# Fitting a helical minibinder to a Rhodospirillaceae cAMP-binding protein

The chemical problem at this site is to cover an extended nonpolar surface while accommodating the polar groups scattered through it. The target, a cAMP-binding protein from a Rhodospirillaceae bacterium, presents helices rich in leucine, valine, isoleucine and methionine, with β-strands alongside. Among them lie carboxylates, histidines and backbone groups, which are generally costly to bury without a hydrogen-bond partner.

Target sequence: MTEEESNGLKHITYQAGETIFAEGDIGDQAYIVESGVIEISRNVSGKKVTLGTVEENGIFGEMALIDEATRMATASAVVESVCITVPKVAIQAHLADADPLLRKLVNVLVANARSLSDHITRVMNEDN

The starting binder has 64 residues and meets the target with two helices: MSRKLEEEKEFVENTYRRAVELLDLLIKSTDDPYLKKLLKSIKKYYRRIYDPFKDYVKKKEKKQ

A model of the two together, with the target as the first chain:
Amino acid sequence: MTEEESNGLKHITYQAGETIFAEGDIGDQAYIVESGVIEISRNVSGKKVTLGTVEENGIFGEMALIDEATRMATASAVVESVCITVPKVAIQAHLADADPLLRKLVNVLVANARSLSDHITRVMNEDN
Amino acid sequence: MSRKLEEEKEFVENTYRRAVELLDLLIKSTDDPYLKKLLKSIKKYYRRIYDPFKDYVKKKEKKQ
């Protein structure tokens, strides 16, 4: 990967196949895709399970910053991709300005997504 | 399909449905474009974890 700054925004270029972050990592930034395609995946019993892709103008890596926990999935570049970094403080500032009820509901929804993902993984692993 | 798997299917489907319904309501009622984008990203993540489970259940139903 290579880093560049433009208009005060930090741009990072990832080559095809590069891992941006892995499931279980602790991170302090999220990403917006400027160009390219990012794959979101999990490891289920040693097998990669693709959860989907993030394309131009999509955000990823934000959920771990909302509930302040580990990365829920692995993010990797499918093709050469350029991402803009979004610091944790910027995400938390927007949440701090939101209605307190909305902020609490967002935190609950993220925590529940994590719990549901873990539950599904456990159910799917019981047959192996 | 086993009784246990059917119970898991119902739990996962209901949890997913209720989350999406709440997210759709919040997206509609939120004017901040940044918060709206964040909510849509959470909704997409719910779908991403649900779709592999749905496929898994379909495979198990065909084997019975």

Every structure and every effect on binding described here comes from computation rather than measurement. Each mutant is built on, and compared with, the working design, meaning the best one found up to that point.

## Arg48Met

Arg48, on binder helix 2, lies against target Leu51 and hydrogen-bonds to the backbone of Thr53. With methionine here the mutant ranks higher, and it becomes the working design.

Met48 contacts Ile40, Leu51, Gly52 and Thr53 on the target's strands. Binder Ser41 and Lys44 also gain hydrogen bonds to the target backbone, at Ile59 and Thr53 respectively. A flexible, uncharged side chain probably suits this largely nonpolar patch, while Lys44 takes over the polar role.

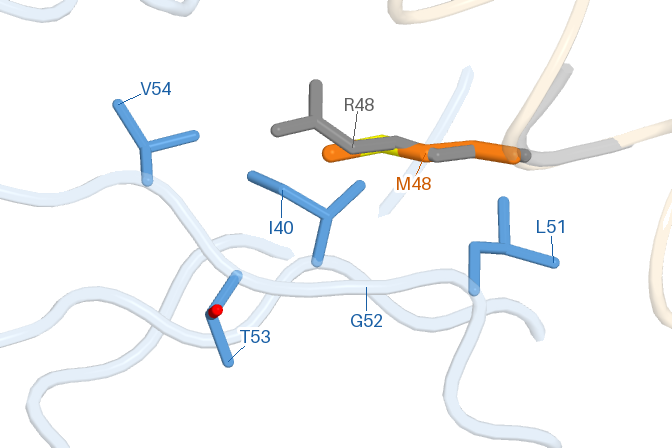
Arg48Met, with the old side chain gray, the new one orange, and target Ile40, Leu51, Gly52, Thr53 and Val54 blue. Each close-up shows one of several predicted models, with close polar atoms joined by dashes; only those that persist from model to model count as bonds in the text.

## Glu8Gln/Leu39Arg/Ile49Val

On helix 1, binder Glu8 hydrogen-bonds to target His119 and touches Val123. On helix 2, Leu39 grazes target Val106, and Ile49 rests against target Ala113, Leu116 and Ser117. The combination comes out far behind in the prediction.

The model cannot place this binder reliably, so there are no new contacts to interpret. A charge near Val106 or lost bulk at position 49 could be responsible, but the edits cannot be separated.

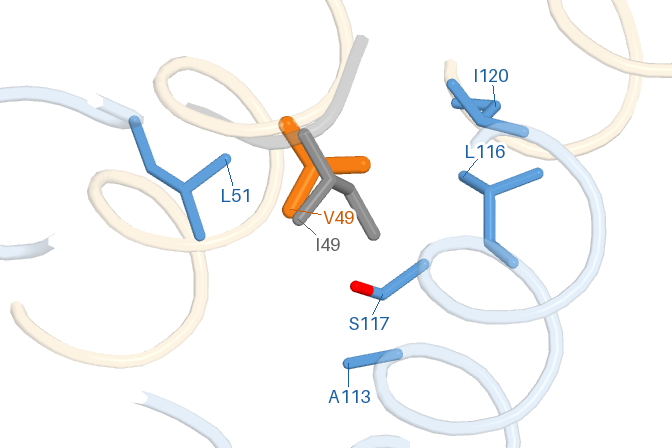
Ile49Val with target Leu51, Ala113, Leu116, Ser117 and Ile120.

## Phe11Ala/Val12Leu/Tyr34Lys

Binder Phe11 covers target His119, Val12 meets target Leu116 and Ile120, and Tyr34 leans on target His94. Together these edits are predicted to diminish binding.

Ala11 makes no lasting contact, Leu12 shifts to target His119, Ile120 and Val123, and Lys34 still reaches His94. The binder's N-terminal end picks up target Asp127, but Ser41 loses its bond to the target backbone. Removing the aromatic rings may cost more than the new contacts repay.

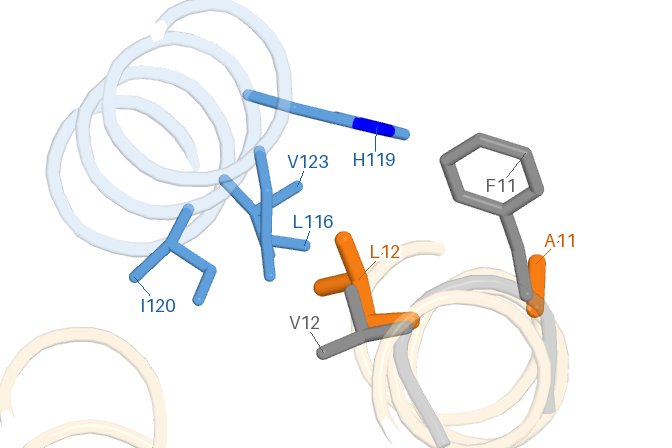
Val12Leu and Phe11Ala beside target Leu116, His119, Ile120 and Val123.

## Tyr46Leu

Tyr46, midway along binder helix 2, lies against target Leu109, Ala113 and Leu116 and hydrogen-bonds to the backbone of Leu109 and Ala113. The leucine mutant ranks far lower.

Leu46 touches only Ala113, and a new hydrogen bond from binder Tyr45 to target Ser117 does not compensate. Hydrophobicity alone seems insufficient here, since leucine has neither the reach of the ring nor its hydroxyl.

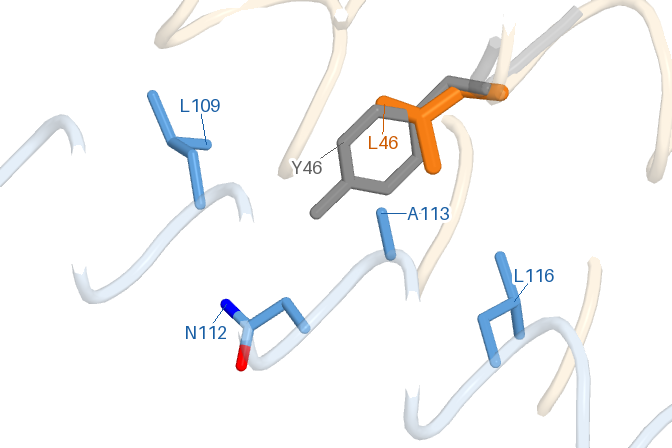
Tyr46Leu facing target Leu109, Asn112, Ala113 and Leu116.

## Leu38Arg

Binder Leu38 sits against target Glu62. Putting arginine in its place is expected to reduce affinity sharply.

Despite the nearby carboxylate, Arg38 finds no stable partner. Binder Lys37 and Ser41 also lose their hydrogen bonds to the target backbone at Asn57 and Ile59. The long, charged side chain probably fits poorly and unsettles its neighbours. Opposite charges need suitable geometry as well as proximity to form a salt bridge.

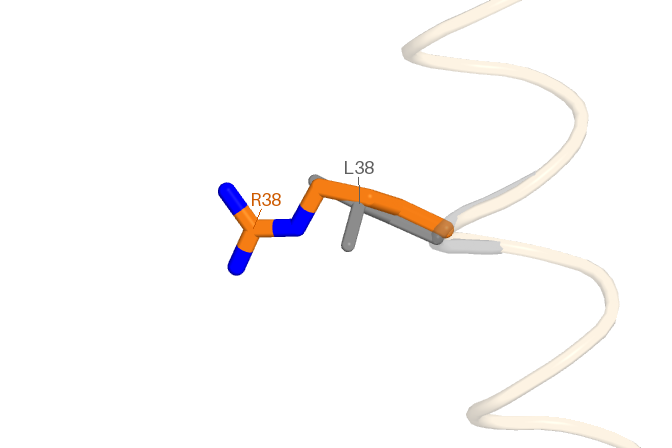
Leu38Arg, with the old binder overlaid on the new pose and no target residue near enough to draw.

## Tyr56Arg

Toward the end of helix 2, binder Tyr56 contacts target Met124 and Asp127 and hydrogen-bonds to the latter. Arginine here comes out behind in the prediction.

Arg56 keeps Met124 but does not pair with Asp127. A ring likely covers this end of the target helix better than a flexible, charged chain.

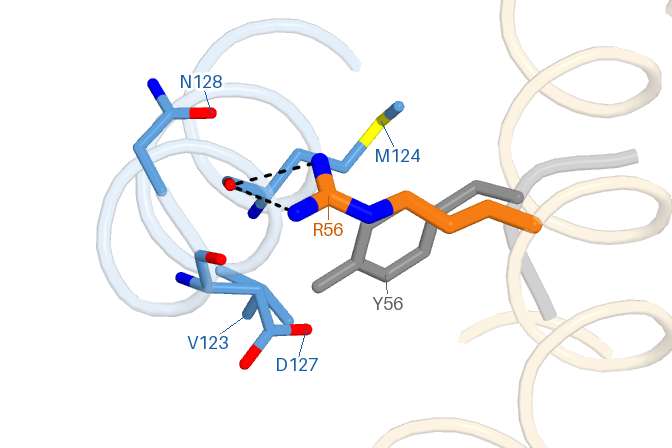
Tyr56Arg near target Val123, Met124, Asp127 and Asn128.

## Tyr34Arg

Tyr34, at the start of binder helix 2, rests on target His94. Changed to arginine, it gives a mutant that ranks lower.

Arg34 still touches His94, so the contacts alone do not explain the drop. An aromatic ring may be a better partner for the imidazole than a cation, which would also fit the earlier mutant containing Lys34.

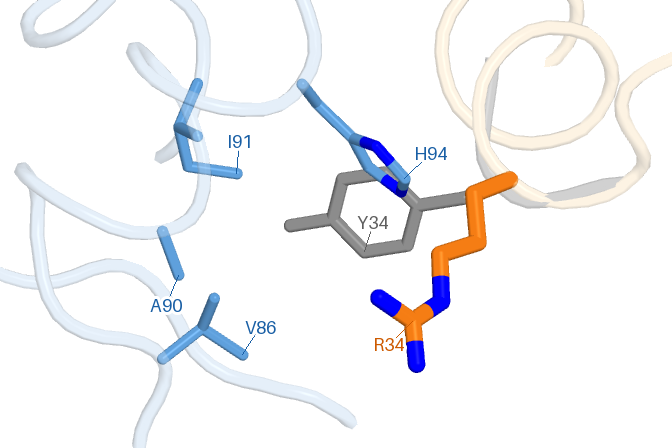
Tyr34Arg with target Val86, Ala90, Ile91 and His94.

## Glu8His

Binder Glu8 hydrogen-bonds to target His119 and lies beside Val123. Histidine leaves predicted binding about the same, so the working design keeps glutamate.

His8 reproduces both interactions, which suggests that a negative charge is not essential for engaging His119.

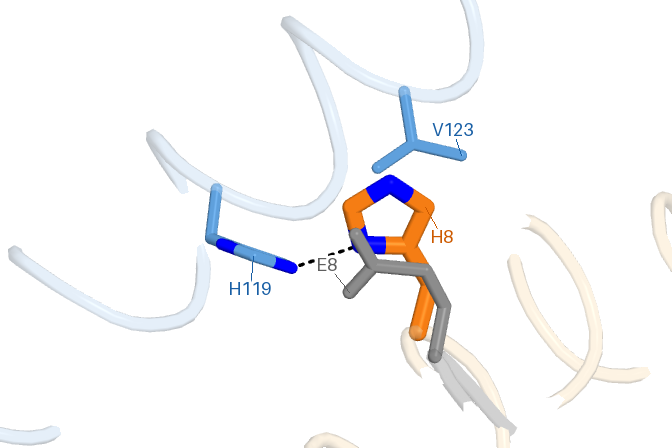
Glu8His next to target His119 and Val123.

## Ile49Leu

Binder Ile49 fits against target Ala113, Leu116 and Ser117. Its isomer leucine ranks about level and is not carried forward.

Leu49 meets the same residues, so the site appears to accept either branching pattern. Binder Asp32 gains a hydrogen bond to target His94, and Phe53 reaches target Val123, without a clear net benefit.

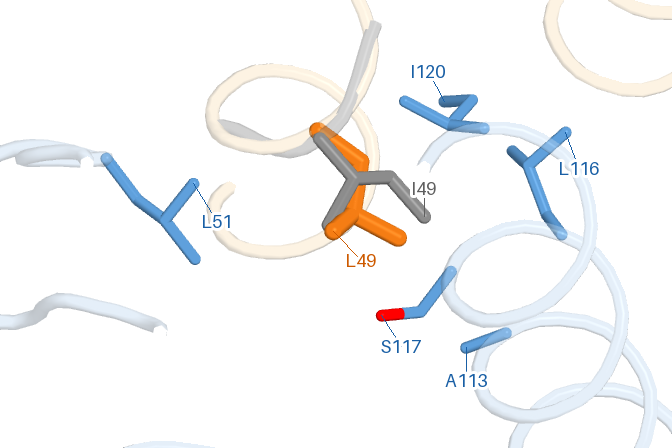
Ile49Leu among target Leu51, Ala113, Leu116, Ser117 and Ile120.

## Ile42Leu/Phe53Ala/Tyr56Phe

Along binder helix 2, Ile42 touches target Met63 and Val110, Phe53 covers target Ile120, and Tyr56 engages target Met124 and Asp127. This mutant is predicted to diminish binding greatly.

Leu42 adds target Leu109, Ala53 still touches Ile120, and Phe56 adds target Val123 while losing the hydrogen bond to Asp127. Shrinking Phe53 is a plausible cause, because a methyl group buries much less surface than a ring, but that edit is not isolated.

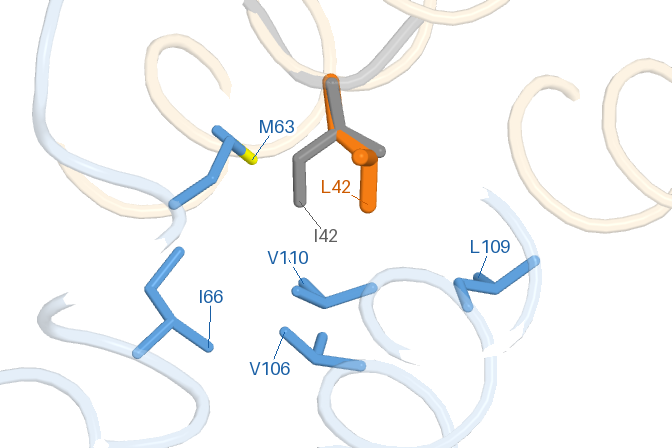
Ile42Leu with target Met63, Ile66, Val106, Leu109 and Val110.

## Leu35Val

Binder Leu35 contacts Ala98 in a target loop. Shortening it to valine makes no appreciable difference to the prediction, and leucine stays.

Val35 only brushes target His94 and Leu102, while binder Leu38 gains target Leu95. Either the Ala98 contact contributes little or the nearby repacking offsets its loss.

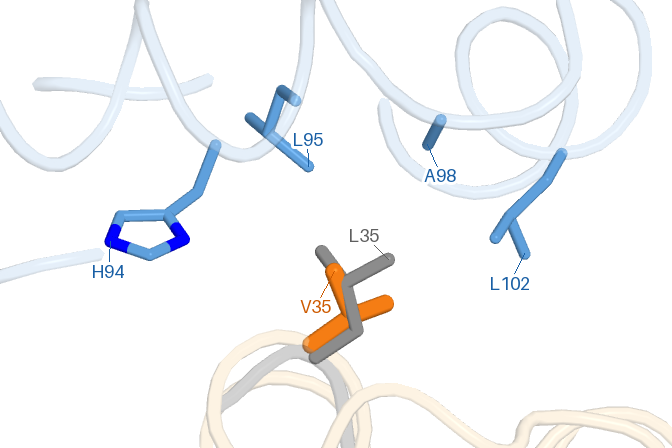
Leu35Val near target His94, Leu95, Ala98 and Leu102.

## Leu26Tyr/Ser41Gly/Tyr46Val

Binder Leu26 meets target Leu102 and Leu105, Ser41 hydrogen-bonds to target Glu62 and the Ile59 backbone, and Tyr46 spans target Leu109, Ala113 and Leu116. The mutant falls far behind in the prediction.

Tyr26 keeps the same partners, but Gly41 and Val46 hardly reach the target, and the old side-chain hydrogen bonds disappear. Given Tyr46Leu, losing that tyrosine could account for much of the drop. Glycine may also destabilize the helix.

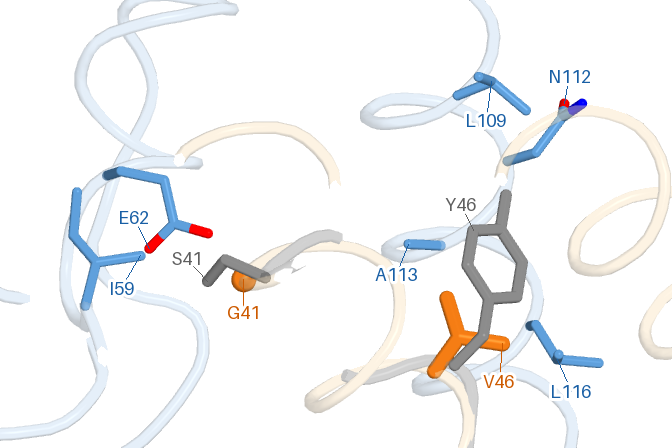
Tyr46Val and Ser41Gly with target Ile59, Glu62, Leu109, Ala113 and Leu116.

## Phe11Trp/Ala19Pro/Leu38Val

Binder Phe11 lies on target His119, Ala19 just reaches target Leu109, and Leu38 abuts target Glu62. Editing all three is expected to reduce affinity.

Each new residue keeps its predecessor's partner, and some contacts appear elsewhere, so the interface offers no clear explanation. Proline within helix 1 is a reasonable suspect, as it lacks the amide hydrogen needed for helical hydrogen bonding, though the other edits may contribute.

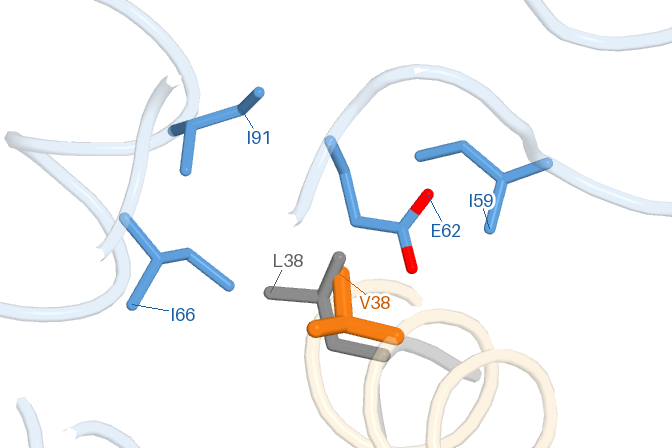
Leu38Val beside target Ile59, Glu62, Ile66 and Ile91.

## Thr15Ile

Thr15, on binder helix 1, touches target Leu116. The isoleucine mutant ranks about the same and is not adopted.

Ile15 contacts Leu116 and nothing new. Extra hydrophobicity apparently earns little at this position.

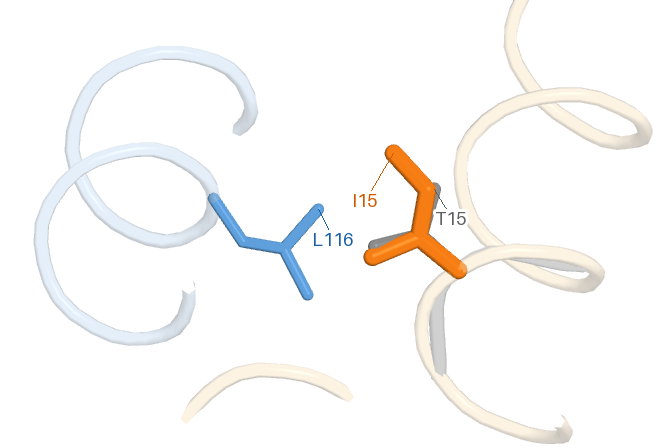
Thr15Ile against target Leu116.

## Lys44Tyr

In the working design, binder Lys44 hydrogen-bonds to the backbone of target Thr53 and forms a salt bridge with Glu55. Tyrosine here is predicted to diminish binding.

Tyr44 retains a backbone hydrogen bond and lies against Thr53, but the salt bridge is gone. At this polar spot, the charge pair seems worth more than the added packing.

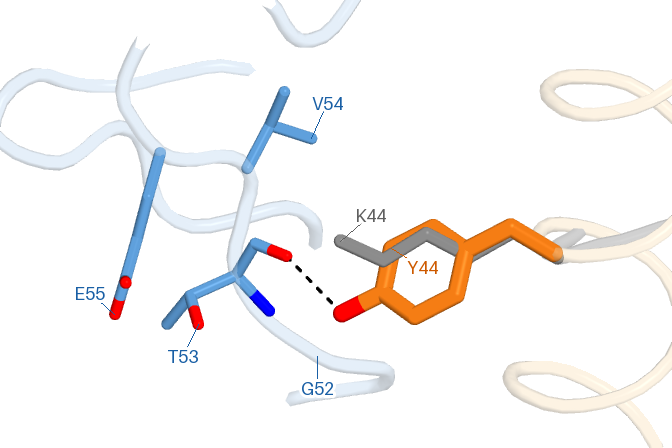
Lys44Tyr alongside target Gly52, Thr53, Val54 and Glu55.

## Tyr46Ile

Binder Tyr46 contacts target Leu109, Ala113 and Leu116, with hydrogen bonds to that helix's backbone. With isoleucine instead, the design ranks far lower.

Only the Ala113 contact survives, just as with leucine. Neither aliphatic shape replaces tyrosine, probably because both lose packing and hydrogen bonding together. These mutants do not separate the ring's contribution from the hydroxyl's.

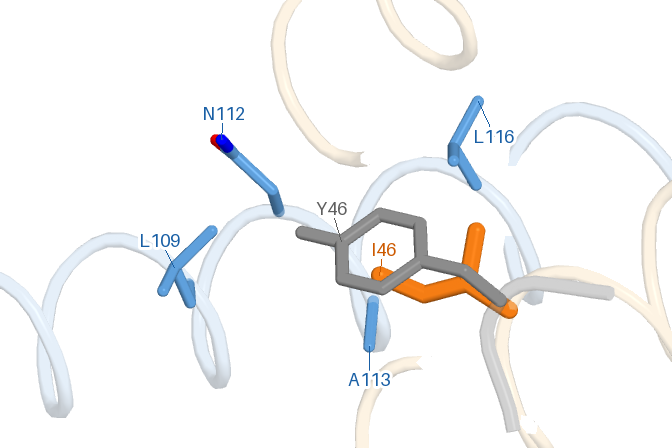
Tyr46Ile facing target Leu109, Asn112, Ala113 and Leu116.

## Tyr56Phe

Binder Tyr56 rests on target Met124 and Asp127, and this edit removes the hydroxyl available to bond with Asp127. Predicted affinity is essentially unchanged, and tyrosine is retained.

Phe56 keeps both packing partners, while binder Lys60 gains a hydrogen bond to the Asp127 backbone. Set beside Tyr56Arg, this suggests that the ring matters more than the hydroxyl. It also implies that Tyr56Phe alone does not explain the large loss with Ile42Leu/Phe53Ala/Tyr56Phe.

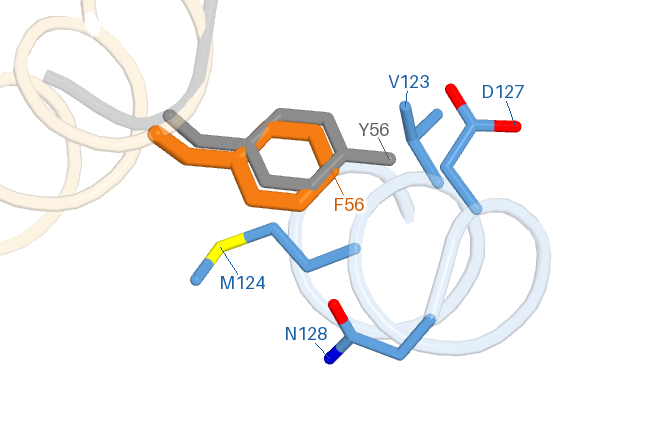
Tyr56Phe near target Val123, Met124, Asp127 and Asn128.

## Thr15Lys/Leu38Ile/Tyr45Phe

Binder Thr15 touches target Leu116, Leu38 meets target Glu62, and Tyr45 sits among target Leu51, Met63, Met72 and Ala113. This mutant comes out ahead in the prediction, and all three edits join Met48 in the working design.

Lys15 keeps Leu116, while Ile38 only skims target Ile59, Glu62 and Ile66. Phe45 retains Met63, Met72 and Ala113. Binder Asp32 gains a hydrogen bond to target His94, although that bond also appears in lower-ranking mutants. Removing a hydroxyl from a methionine-lined site may reduce the cost of shedding water, and lysine favors helices more than threonine does. No single edit can be given the credit.

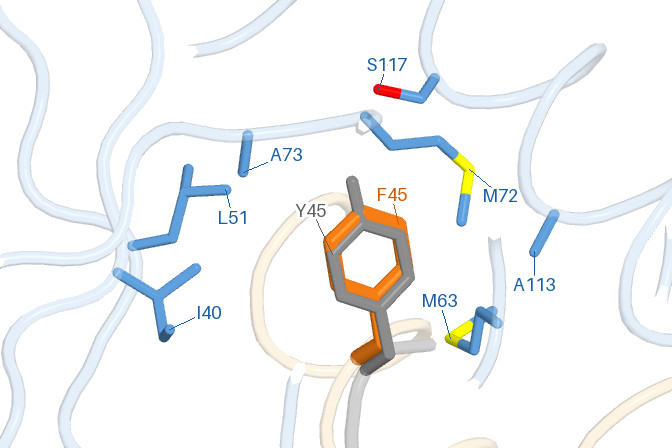
Tyr45Phe among target Leu51, Met63, Met72 and Ala113.

## Glu8His/Phe11Tyr/Lys37Ala

Binder Glu8 and Phe11 both engage target His119, while Lys37 lies across target Ile32 and Ile59 and hydrogen-bonds to the Asn57 backbone. The mutant roughly ties with the working design in the prediction, so its edits are not kept.

His8 and Tyr11 preserve the old contacts, whereas Ala37 scarcely reaches Ile59. The lysine's interactions may be dispensable, unless the other edits mask their loss.

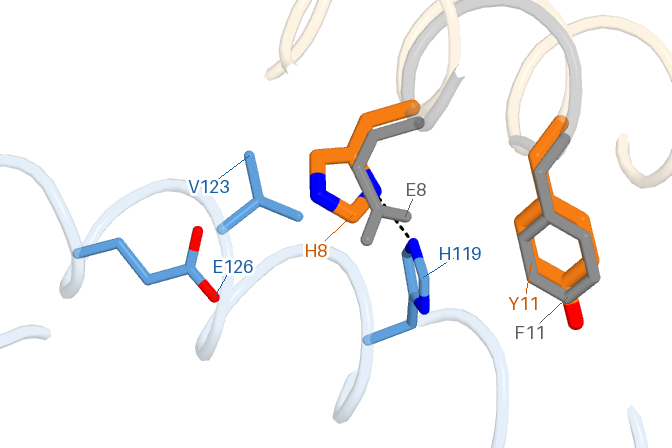
Glu8His and Phe11Tyr with target His119, Val123 and Glu126.

## The resulting design

The best design overall carries Thr15Lys/Leu38Ile/Tyr45Phe/Arg48Met. It ranks far higher than the start, and its interface is modelled with confidence.

Final sequence: MSRKLEEEKEFVENKYRRAVELLDLLIKSTDDPYLKKILKSIKKFYRMIYDPFKDYVKKKEKKQ

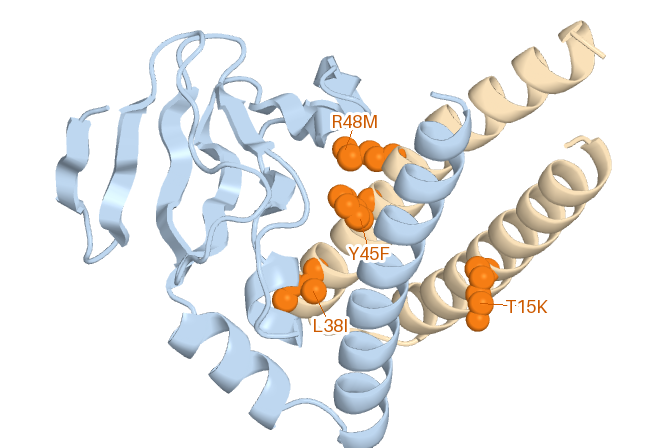
The final complex, with the target pale blue, the binder pale orange, and side chains that differ from the start as orange spheres.

## What this target wants from a binder

The predictions favor an interface centred on binder helix 2. The clearest preference is for Tyr46, which both covers the target helix around Leu109 and Ala113 and bonds to its backbone. Around it, the favored design uses nonpolar side chains: methionine at 48 against the target's strands, isoleucine at 49 (leucine also serves), and Ile42, Phe45 and Phe53, whose individual contributions remain untested. Aromatic rings are preferred over arginine at binder positions 34 and 56.

Polar residues fit where they have a well-placed partner, as binder Lys44 does with target Glu55 and binder Ser41 with target Ile59 and Glu62. Helix 1 adds nonpolar cover through Val12, Leu22, Leu23 and Leu26, and it tolerates histidine at 8 and varied side chains at 15.

The predictions argue against aliphatic replacements for Tyr46, arginine at 38, and trading Lys44 for tyrosine. Proline or glycine within the helices and alanine in place of contacting rings also look unfavorable, though that evidence comes only from combined edits.